User: What surface of this DUF29 domain-containing protein does the nanobody cover?

Target: MEELLELRQFLEQGKIHEALLLVDELEEMSLSDKINKIDSYGVILLIHLIKQKAEKRSTRSWDVSIENTVREINKINKRRKSGGFYLNQAELIDILQQGYQVALKRAALEAFEGRYEAQELAAMVDQQETLTEALKLIQQ

Starting nanobody: QVQLQESGGGLVQPGGSLRLSCAASGDIVRFRYSGWYRQSPGKQRELVATISRKGTPFHVYSVKGRFTISRENAKNAWYLQMNSLKPEDTGVYYCHAKYRFSPDSWGQGTQVTVSS

In silico complex, binder last:
């Protein structure tokens, strides 16, 4: 694994700061499957929150989708042996922020039966409000 | 363990401003995230703002447009500029950092009181 060879080189050269940054990257790589799954569920969560806020309504189907995605995110994020969570609030919000534009584009295909482009839909929905609400739902 | 110390809290009238500072004992470029939480009496500690290692900020909706998080890597510090303060902003503000496998790091807290 090229990262392990690079780590060895940094350590042999006495570049401790660079080595520690690489260890931080390896930690993220070890969690990559969980992060990708949380990102996917996070996009689905955001799609439904965006539709709710844009249309100022909800449906039973949207409510169930929100509940299920929150449950799946928490299931993935829960540590089995030590308790607690793999990702904290700051890590979760960073993932949600990175997925927001994809969620907005997908929500625009559905909200108002696709009447509006994503940019127009964006004017109807506050991103920070939506992200704050998503984080609150995940934190229970 | 990294030590975090807040400063800049105090008593201020509604509409006033404060600037909170967090000084870290370690190299903050290693933090994946740095941020600010607050705790009002009788409530749980809540996120106020966070900034990623790459400098991407996030502010919770209740402080949008009034608070700004920033970071100075060279000084091992990050800040919360708080403008247009309201009584509901009253609470103890904690700086927060997260890196690697270590548990979350917290400061001891600084009191912010917004009242007439």
């Amino acid at each position: 694994m090229e990262e392990l060879l690079e780590l060895r080189q940094f350590l042999e050269q006495g570049k401790i700061h660079e080595a520690l940054l690489l260890v931080d990257e390896l930690e993220e790589m070890s969690l990559s499957d969980k992060i990708n799954k949380i990102d996917s569920y996070g996009v689905i969560l955001l799609i439904h929150l965006i539709k709710q806020k844009a249309e100022k309504r909800s449906t039973r189907s949207w409510d169930v989708s929100i509940e299920n995605t929150v449950r799946e995110i928490n299931k993935i994020n829960k540590r089995r042996k030590s308790g607690g969570f793999y990702l904290n609030q700051a890590e979760l919000i960073d993932i949600l922020q990175q997925g927001y534009q994809v969620a907005l584009k997908r929500a625009a295909l559905e909200a108002f039966e696709g009447r509006y482009e994503a940019q127009e839909l964006a004017a109807m929905v506050d991103q920070q409000e939506t992200l704050t609400e998503a984080l609150k739902l995940i934190q229970q | 363990q990294v030590q975090l110390q807040e400063s800049g809290g105090g008593l201020v009238q509604p509409g006033g401003s404060l600037r909170l500072s967090c000084a870290a004992s370690g190299d903050i470029v290693r933090f994946r995230y740095s941020g600010w939480y607050r705790q009002s009496p009788g409530k749980q500690r809540e996120l106020v703002a966070t900034i990623s290692r790459k400098g991407t900020p996030f502010h919770v909706y209740s402080v949008k447009g009034r608070f700004t998080i920033s970071r100075e890597n060279a000084k091992n510090a990050w800040y919360l500029q708080m403008n247009s303060l309201k009584p509901e902003d009253t609470g103890v503000y904690y700086c927060h950092a997260k890196y690697r496998f270590s548990p979350d790091s917290w400061g001891q807290g600084t009191q912010v009181t917004v009242s007439s």

Expert: It covers a mostly helical surface where acidic side chains lie beside hydrophobic ones. Binder CDR1 meets target D24, E28, A90, E91 and D94, while CDR3 reaches target E27. CDR2 lies over target A90, I93, Q97 and L131, and the framework extends to target Q89 and the stretch from D126 to T132. Numbering is sequential along each chain, with no antibody scheme. Every structure and outcome here is computed, and none is measured.

User: What does R32Q+Y33K do in CDR1?

Expert: It is expected to hurt, so the starting design remains the running best. Binder R32 originally forms a salt bridge with target E28, while binder Y33 rests against target A90, E91 and D94, hydrogen-bonding to D94. The variant cannot be placed reliably, so its contacts are unknown, and neither change can be blamed alone.

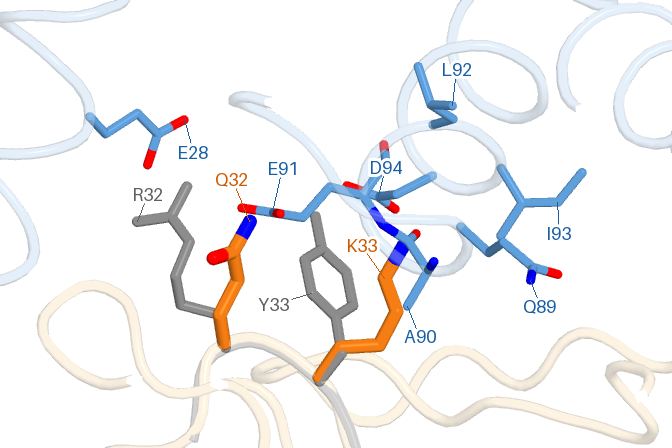
R32Q+Y33K is laid onto the earlier pose near target E28, A90, E91 and D94, with old side chains gray, new ones orange and target residues blue. Each close-up shows one of several predicted models, with close polar atoms joined by dashes; only those that persist from model to model count as bonds in the text.

User: And K98S in CDR3?

Expert: This is expected to help greatly, and it becomes the running best. The lysine only grazes target N88 and E91, whereas serine hydrogen-bonds to N88. Binder H59 also gains a backbone hydrogen bond to target Q128. A short polar side chain may let the two surfaces settle together more easily.

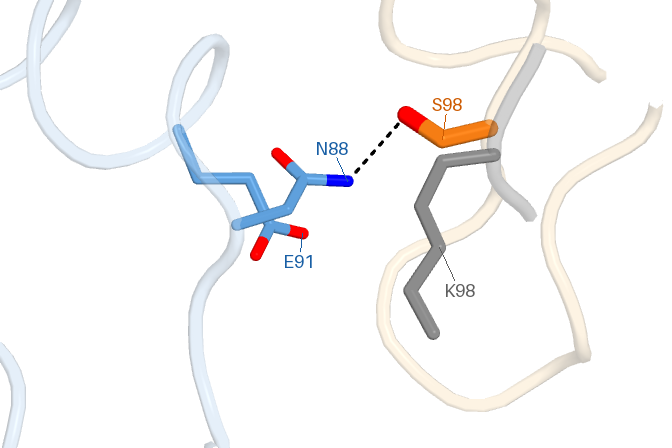
K98S is shown with target N88 and E91.

User: With S98 carried forward, how does F58I fare in CDR2?

Expert: It is expected to hurt, and F58 stays. Phenylalanine touches target I93, Q97 and L131, while isoleucine trades L131 for D94. Binder P57 loses its backbone hydrogen bond to target Q97, although binder Y37 and L47 gain contacts. The ring probably spans this partly hydrophobic patch better than a shorter, branched chain.

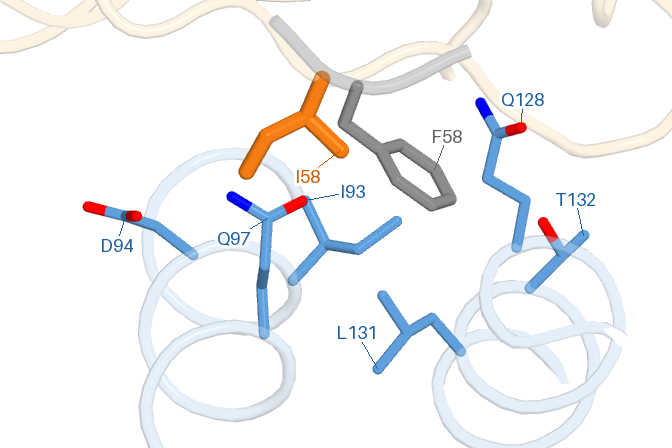
F58I appears among target I93, D94, Q97 and L131.

User: What about R100E in CDR3?

Expert: The charge reversal is expected to hurt and is dropped. Arginine lies against target E28 and L31 and forms salt bridges with E28 and E91. Glutamate holds no lasting contact, and binder F101 loses target E27. Repulsion from the nearby acids is a plausible cause.

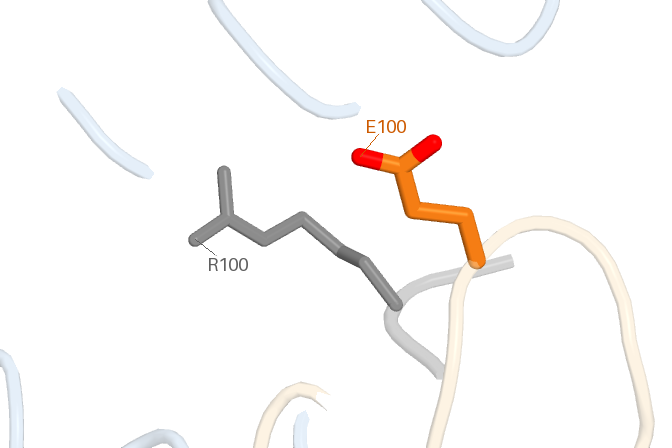
R100E is shown with the old binder laid onto the new pose and no target residue near enough to draw.

User: What follows from T50V+F58W in CDR2?

Expert: Little difference is expected, so the running best stands. Binder T50 rests on target A90, whereas valine only brushes A90 and I93. Tryptophan keeps the phenylalanine's partners and adds target T132. A larger ring seems to fit, though the two changes could offset each other.

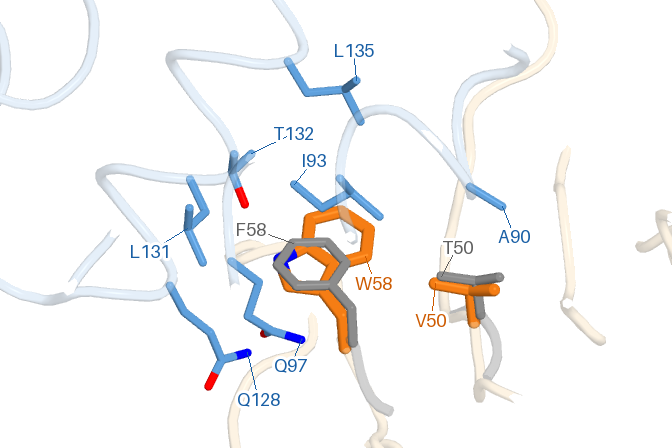
T50V+F58W is shown beside target A90, I93, Q97, L131 and T132.

User: How about R30I in CDR1?

Expert: It is expected to be neutral and is not kept. Binder R30 pairs with target D24 in the starting design, but has no stable partner in the running best, and isoleucine finds none either. Binder P57 loses its hydrogen bond to target Q97 at no apparent cost.

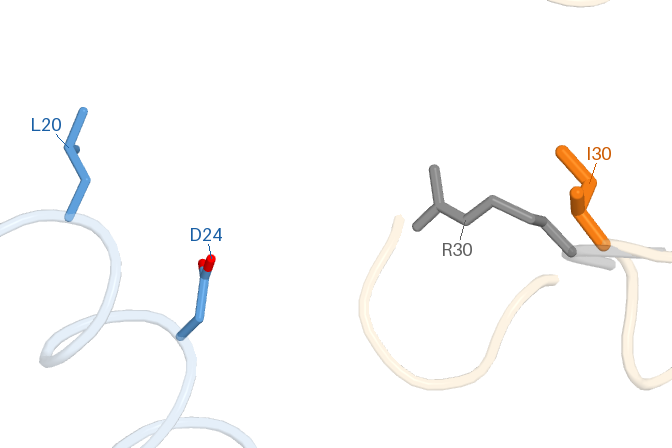
R30I is drawn with target L20 and D24.

User: And R30V+R100Y?

Expert: That variant is expected to hurt badly and is set aside. Binder V30 just reaches target L20. Binder Y100 touches target E27, E28, L31, L87 and E91, but lacks the arginine's salt bridges. A bulky neutral ring may suit these acids poorly despite its wider contact, although the tyrosine's effect is not isolated.

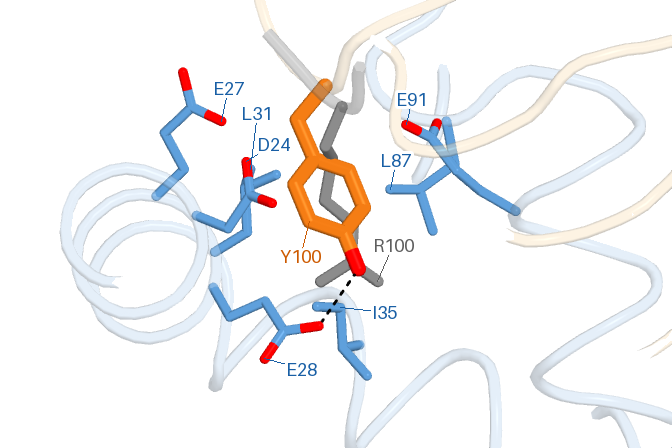
R100Y appears with target E27, E28, L31, L87 and E91.

User: What does Y33K+T50D do?

Expert: It is expected to hurt severely, leaving the running best in place. Binder Y33 and T50 both lean on target A90 beforehand, and no trustworthy arrangement emerges afterward. Burying charges beside that small hydrophobic residue could be costly, but this is only an inference.

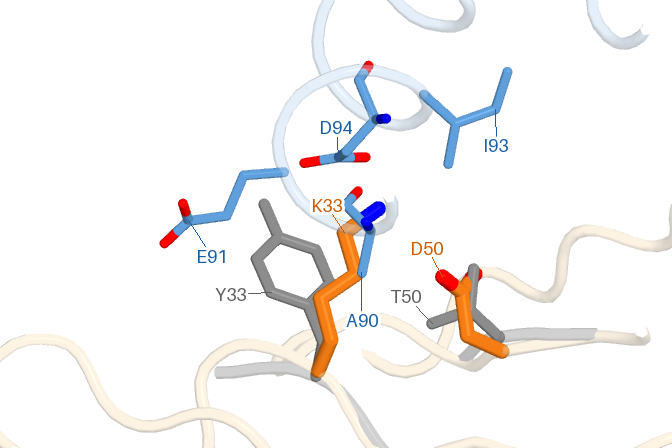
Y33K+T50D is laid onto the earlier pose near target A90, E91, I93 and D94.

User: What about Y33R+F101Y, in CDR1 and CDR3?

Expert: This pair is also expected to hurt greatly and is discarded. In the running best, binder Y33 covers target A90, E91 and D94, and binder F101 lies against target E27 and E28. The variant's placement is too uncertain to assign contacts. Nearby acids evidently do not guarantee a gain from adding arginine.

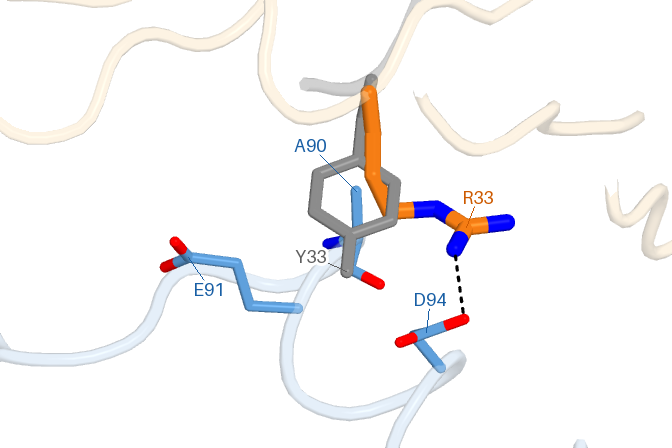
Y33R is shown with target A90, E91 and D94.

User: How does R30L+F58H compare?

Expert: It is expected to hurt a great deal, so neither change is kept. The variant has no dependable docking position. Binder R30 has no firm contact to lose, while binder F58 sits on target I93, Q97 and L131. The more polar histidine is thus the likelier cause, though it is not tested alone.

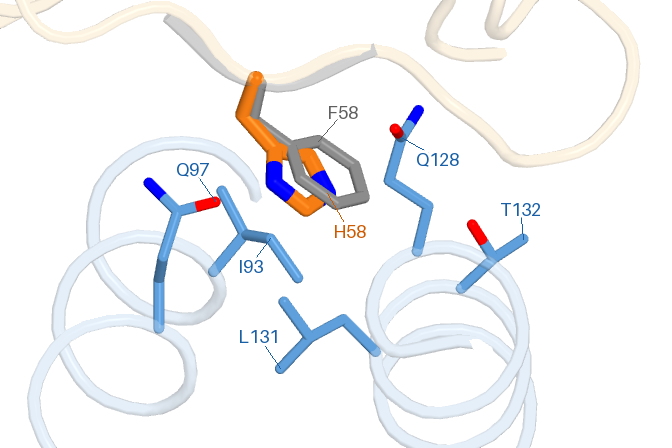
F58H is laid onto the earlier pose beside target I93, Q97 and L131.

User: And Y33I+D104E, in CDR1 and CDR3?

Expert: Together they are expected to help, and they join K98S in the running best. Isoleucine keeps contact with target A90 and D94, giving up E91 and the hydrogen bond to D94. Binder D104 scarcely reaches target N88, but the longer glutamate hydrogen-bonds to it.

Binder Y37 now touches target Q89 and hydrogen-bonds to the backbone of target A90. Binder S98 gains target E91, while binder H59 loses its bond to target Q128. A compact hydrophobe and a longer polar reach may both contribute, but the credit cannot be divided.

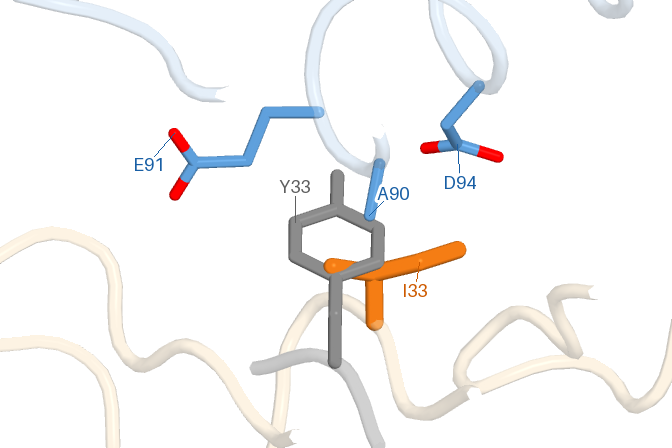
Y33I is drawn beside target A90, E91 and D94.

User: From there, what does R32Q+S98K do?

Expert: It is expected to hurt, so R32 and S98 stay. Binder R32 has no regular partner here, and glutamine only skims target D94. The restored lysine forms a salt bridge with target E91 and a hydrogen bond to the backbone of target Y86, but the serine's bond to target N88 disappears. This fits the earlier preference for serine, though R32Q may contribute.

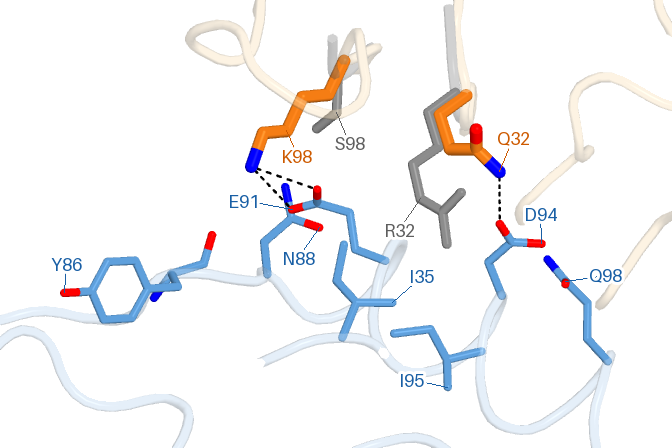
R32Q+S98K appears with target Y86, N88, E91 and D94.

User: What happens with F101G?

Expert: No real change is expected, and the running best stands. Removing the ring loses its contact with target E28, and binder S98 loses target E91. Binder R100 gains a salt bridge to target E28, which may compensate.

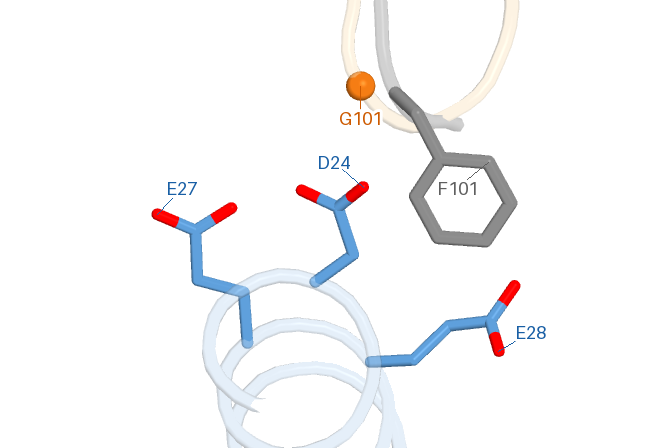
F101G is shown near target D24, E27 and E28.

User: And F101G+S102G?

Expert: This is expected neither to help nor to hurt, and is not adopted. Binder G101 exchanges the ring's contact with target E28 for a backbone hydrogen bond to target E91. Binder position 102 has no persistent partner either way. Binder R30 and R32 gain salt bridges to target D24 and E28, respectively, suggesting that the loops have alternative, comparable arrangements.

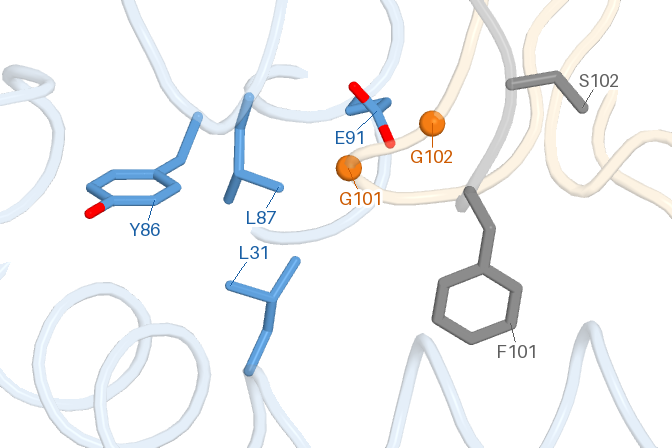
F101G+S102G is shown near target L31, Y86, L87 and E91, with the old binder laid onto the new pose.

User: What about R100G?

Expert: The expected effect is negligible, and R100 stays. In this running best, arginine touches target L31 and I35 without its earlier salt bridges. Glycine instead hydrogen-bonds through its backbone to target E91, which also gains a salt bridge from binder R32. The arginine appears dispensable here, perhaps because its neighbors adjust.

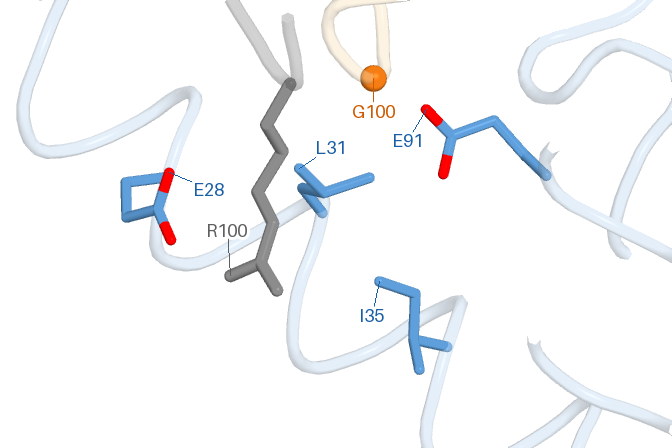
R100G is drawn with target E28, L31, I35 and E91.

User: How does T56N fare in CDR2?

Expert: It is expected to leave things much as they are and is not carried forward. Both small polar side chains make only glancing contact with target Q97. Binder S98 loses its contact with target E91 without evident penalty.

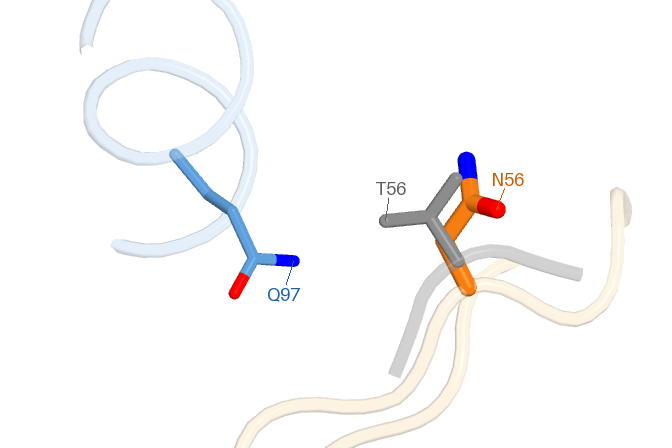
T56N appears beside target Q97.

User: What does T50L do?

Expert: Leucine is expected to hurt greatly, so T50 stays. Both side chains sit against target A90 and I93, so their partners alone do not explain the result. Binder Y37 shifts its hydrogen bond from the backbone of target A90 to target Q89, hinting that the extra bulk alters how the framework sits.

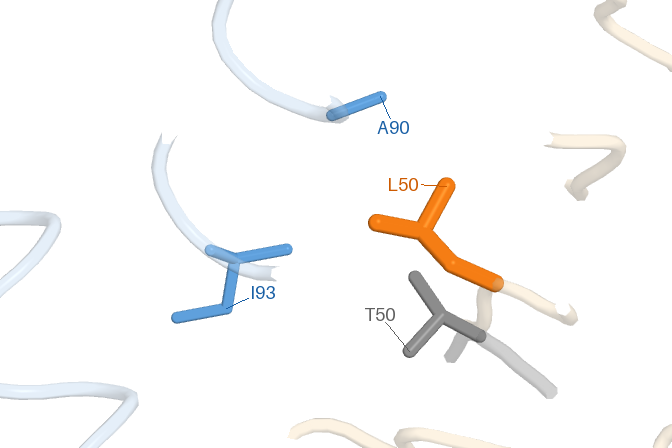
T50L is shown against target A90 and I93.

User: And K54D+S102G, in CDR2 and CDR3?

Expert: The pair is expected to make little difference, and the running best holds. Neither position engages the target consistently, before or after. Binder R100 gains a backbone hydrogen bond to target E91, while binder S98 loses E91 and binder Y37 loses its bond to target A90. Losing that Y37 bond is therefore unlikely to explain T50L by itself.

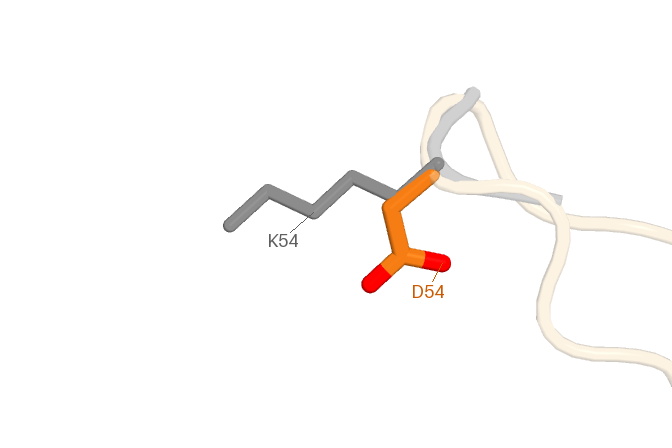
K54D is shown with the old binder laid onto the new pose and no target residue within drawing range.

User: Which design is best overall?

Expert: The one carrying Y33I+K98S+D104E. These changes are expected to help greatly relative to the start, and the interface is predicted with confidence.

Final nanobody: QVQLQESGGGLVQPGGSLRLSCAASGDIVRFRISGWYRQSPGKQRELVATISRKGTPFHVYSVKGRFTISRENAKNAWYLQMNSLKPEDTGVYYCHASYRFSPESWGQGTQVTVSS

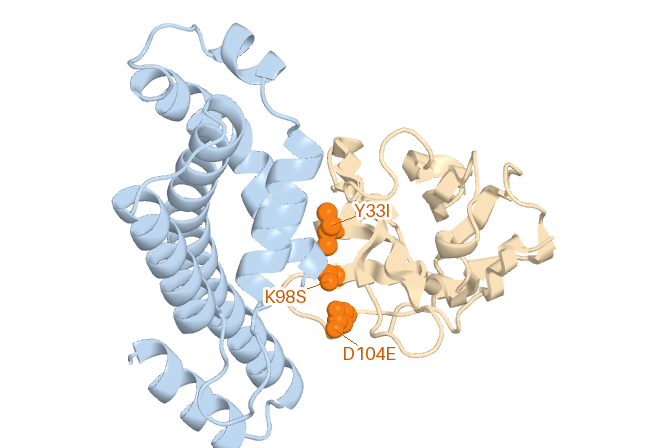
The whole complex shows the target in pale blue and the binder in pale orange, with the Y33I+K98S+D104E side chains as orange spheres.

User: What does this target want from a binder?

Expert: The predictions favor compact, uncharged side chains over target A90, as with binder I33 and T50, and a large hydrophobic ring at binder position 58 across target I93, Q97 and L131. They also favor hydrogen bonds to target N88. Serine at binder position 98 is the clearest gain, while E104 is supported only together with I33.

The framework shares the modelled interface. Binder Y37 meets target Q89 and A90, binder Y61 lies along target D126, Q128, E129 and T132, and binder K64 forms a salt bridge with target D126, although no variant tests them. Binder positions 30, 54, 56, 101 and 102 look more tolerant, and position 100 accepts glycine in the final background.

The predictions argue against leucine at binder position 50, isoleucine at 58, lysine at 98 and glutamate at 100. On the weaker evidence of paired changes, they also disfavor positive charge at 33, aspartate at 50, histidine at 58 and tyrosine at 100. Although this surface is acidic, they favor well-fitted side chains around target N88, A90 and I93 over simply adding positive charge.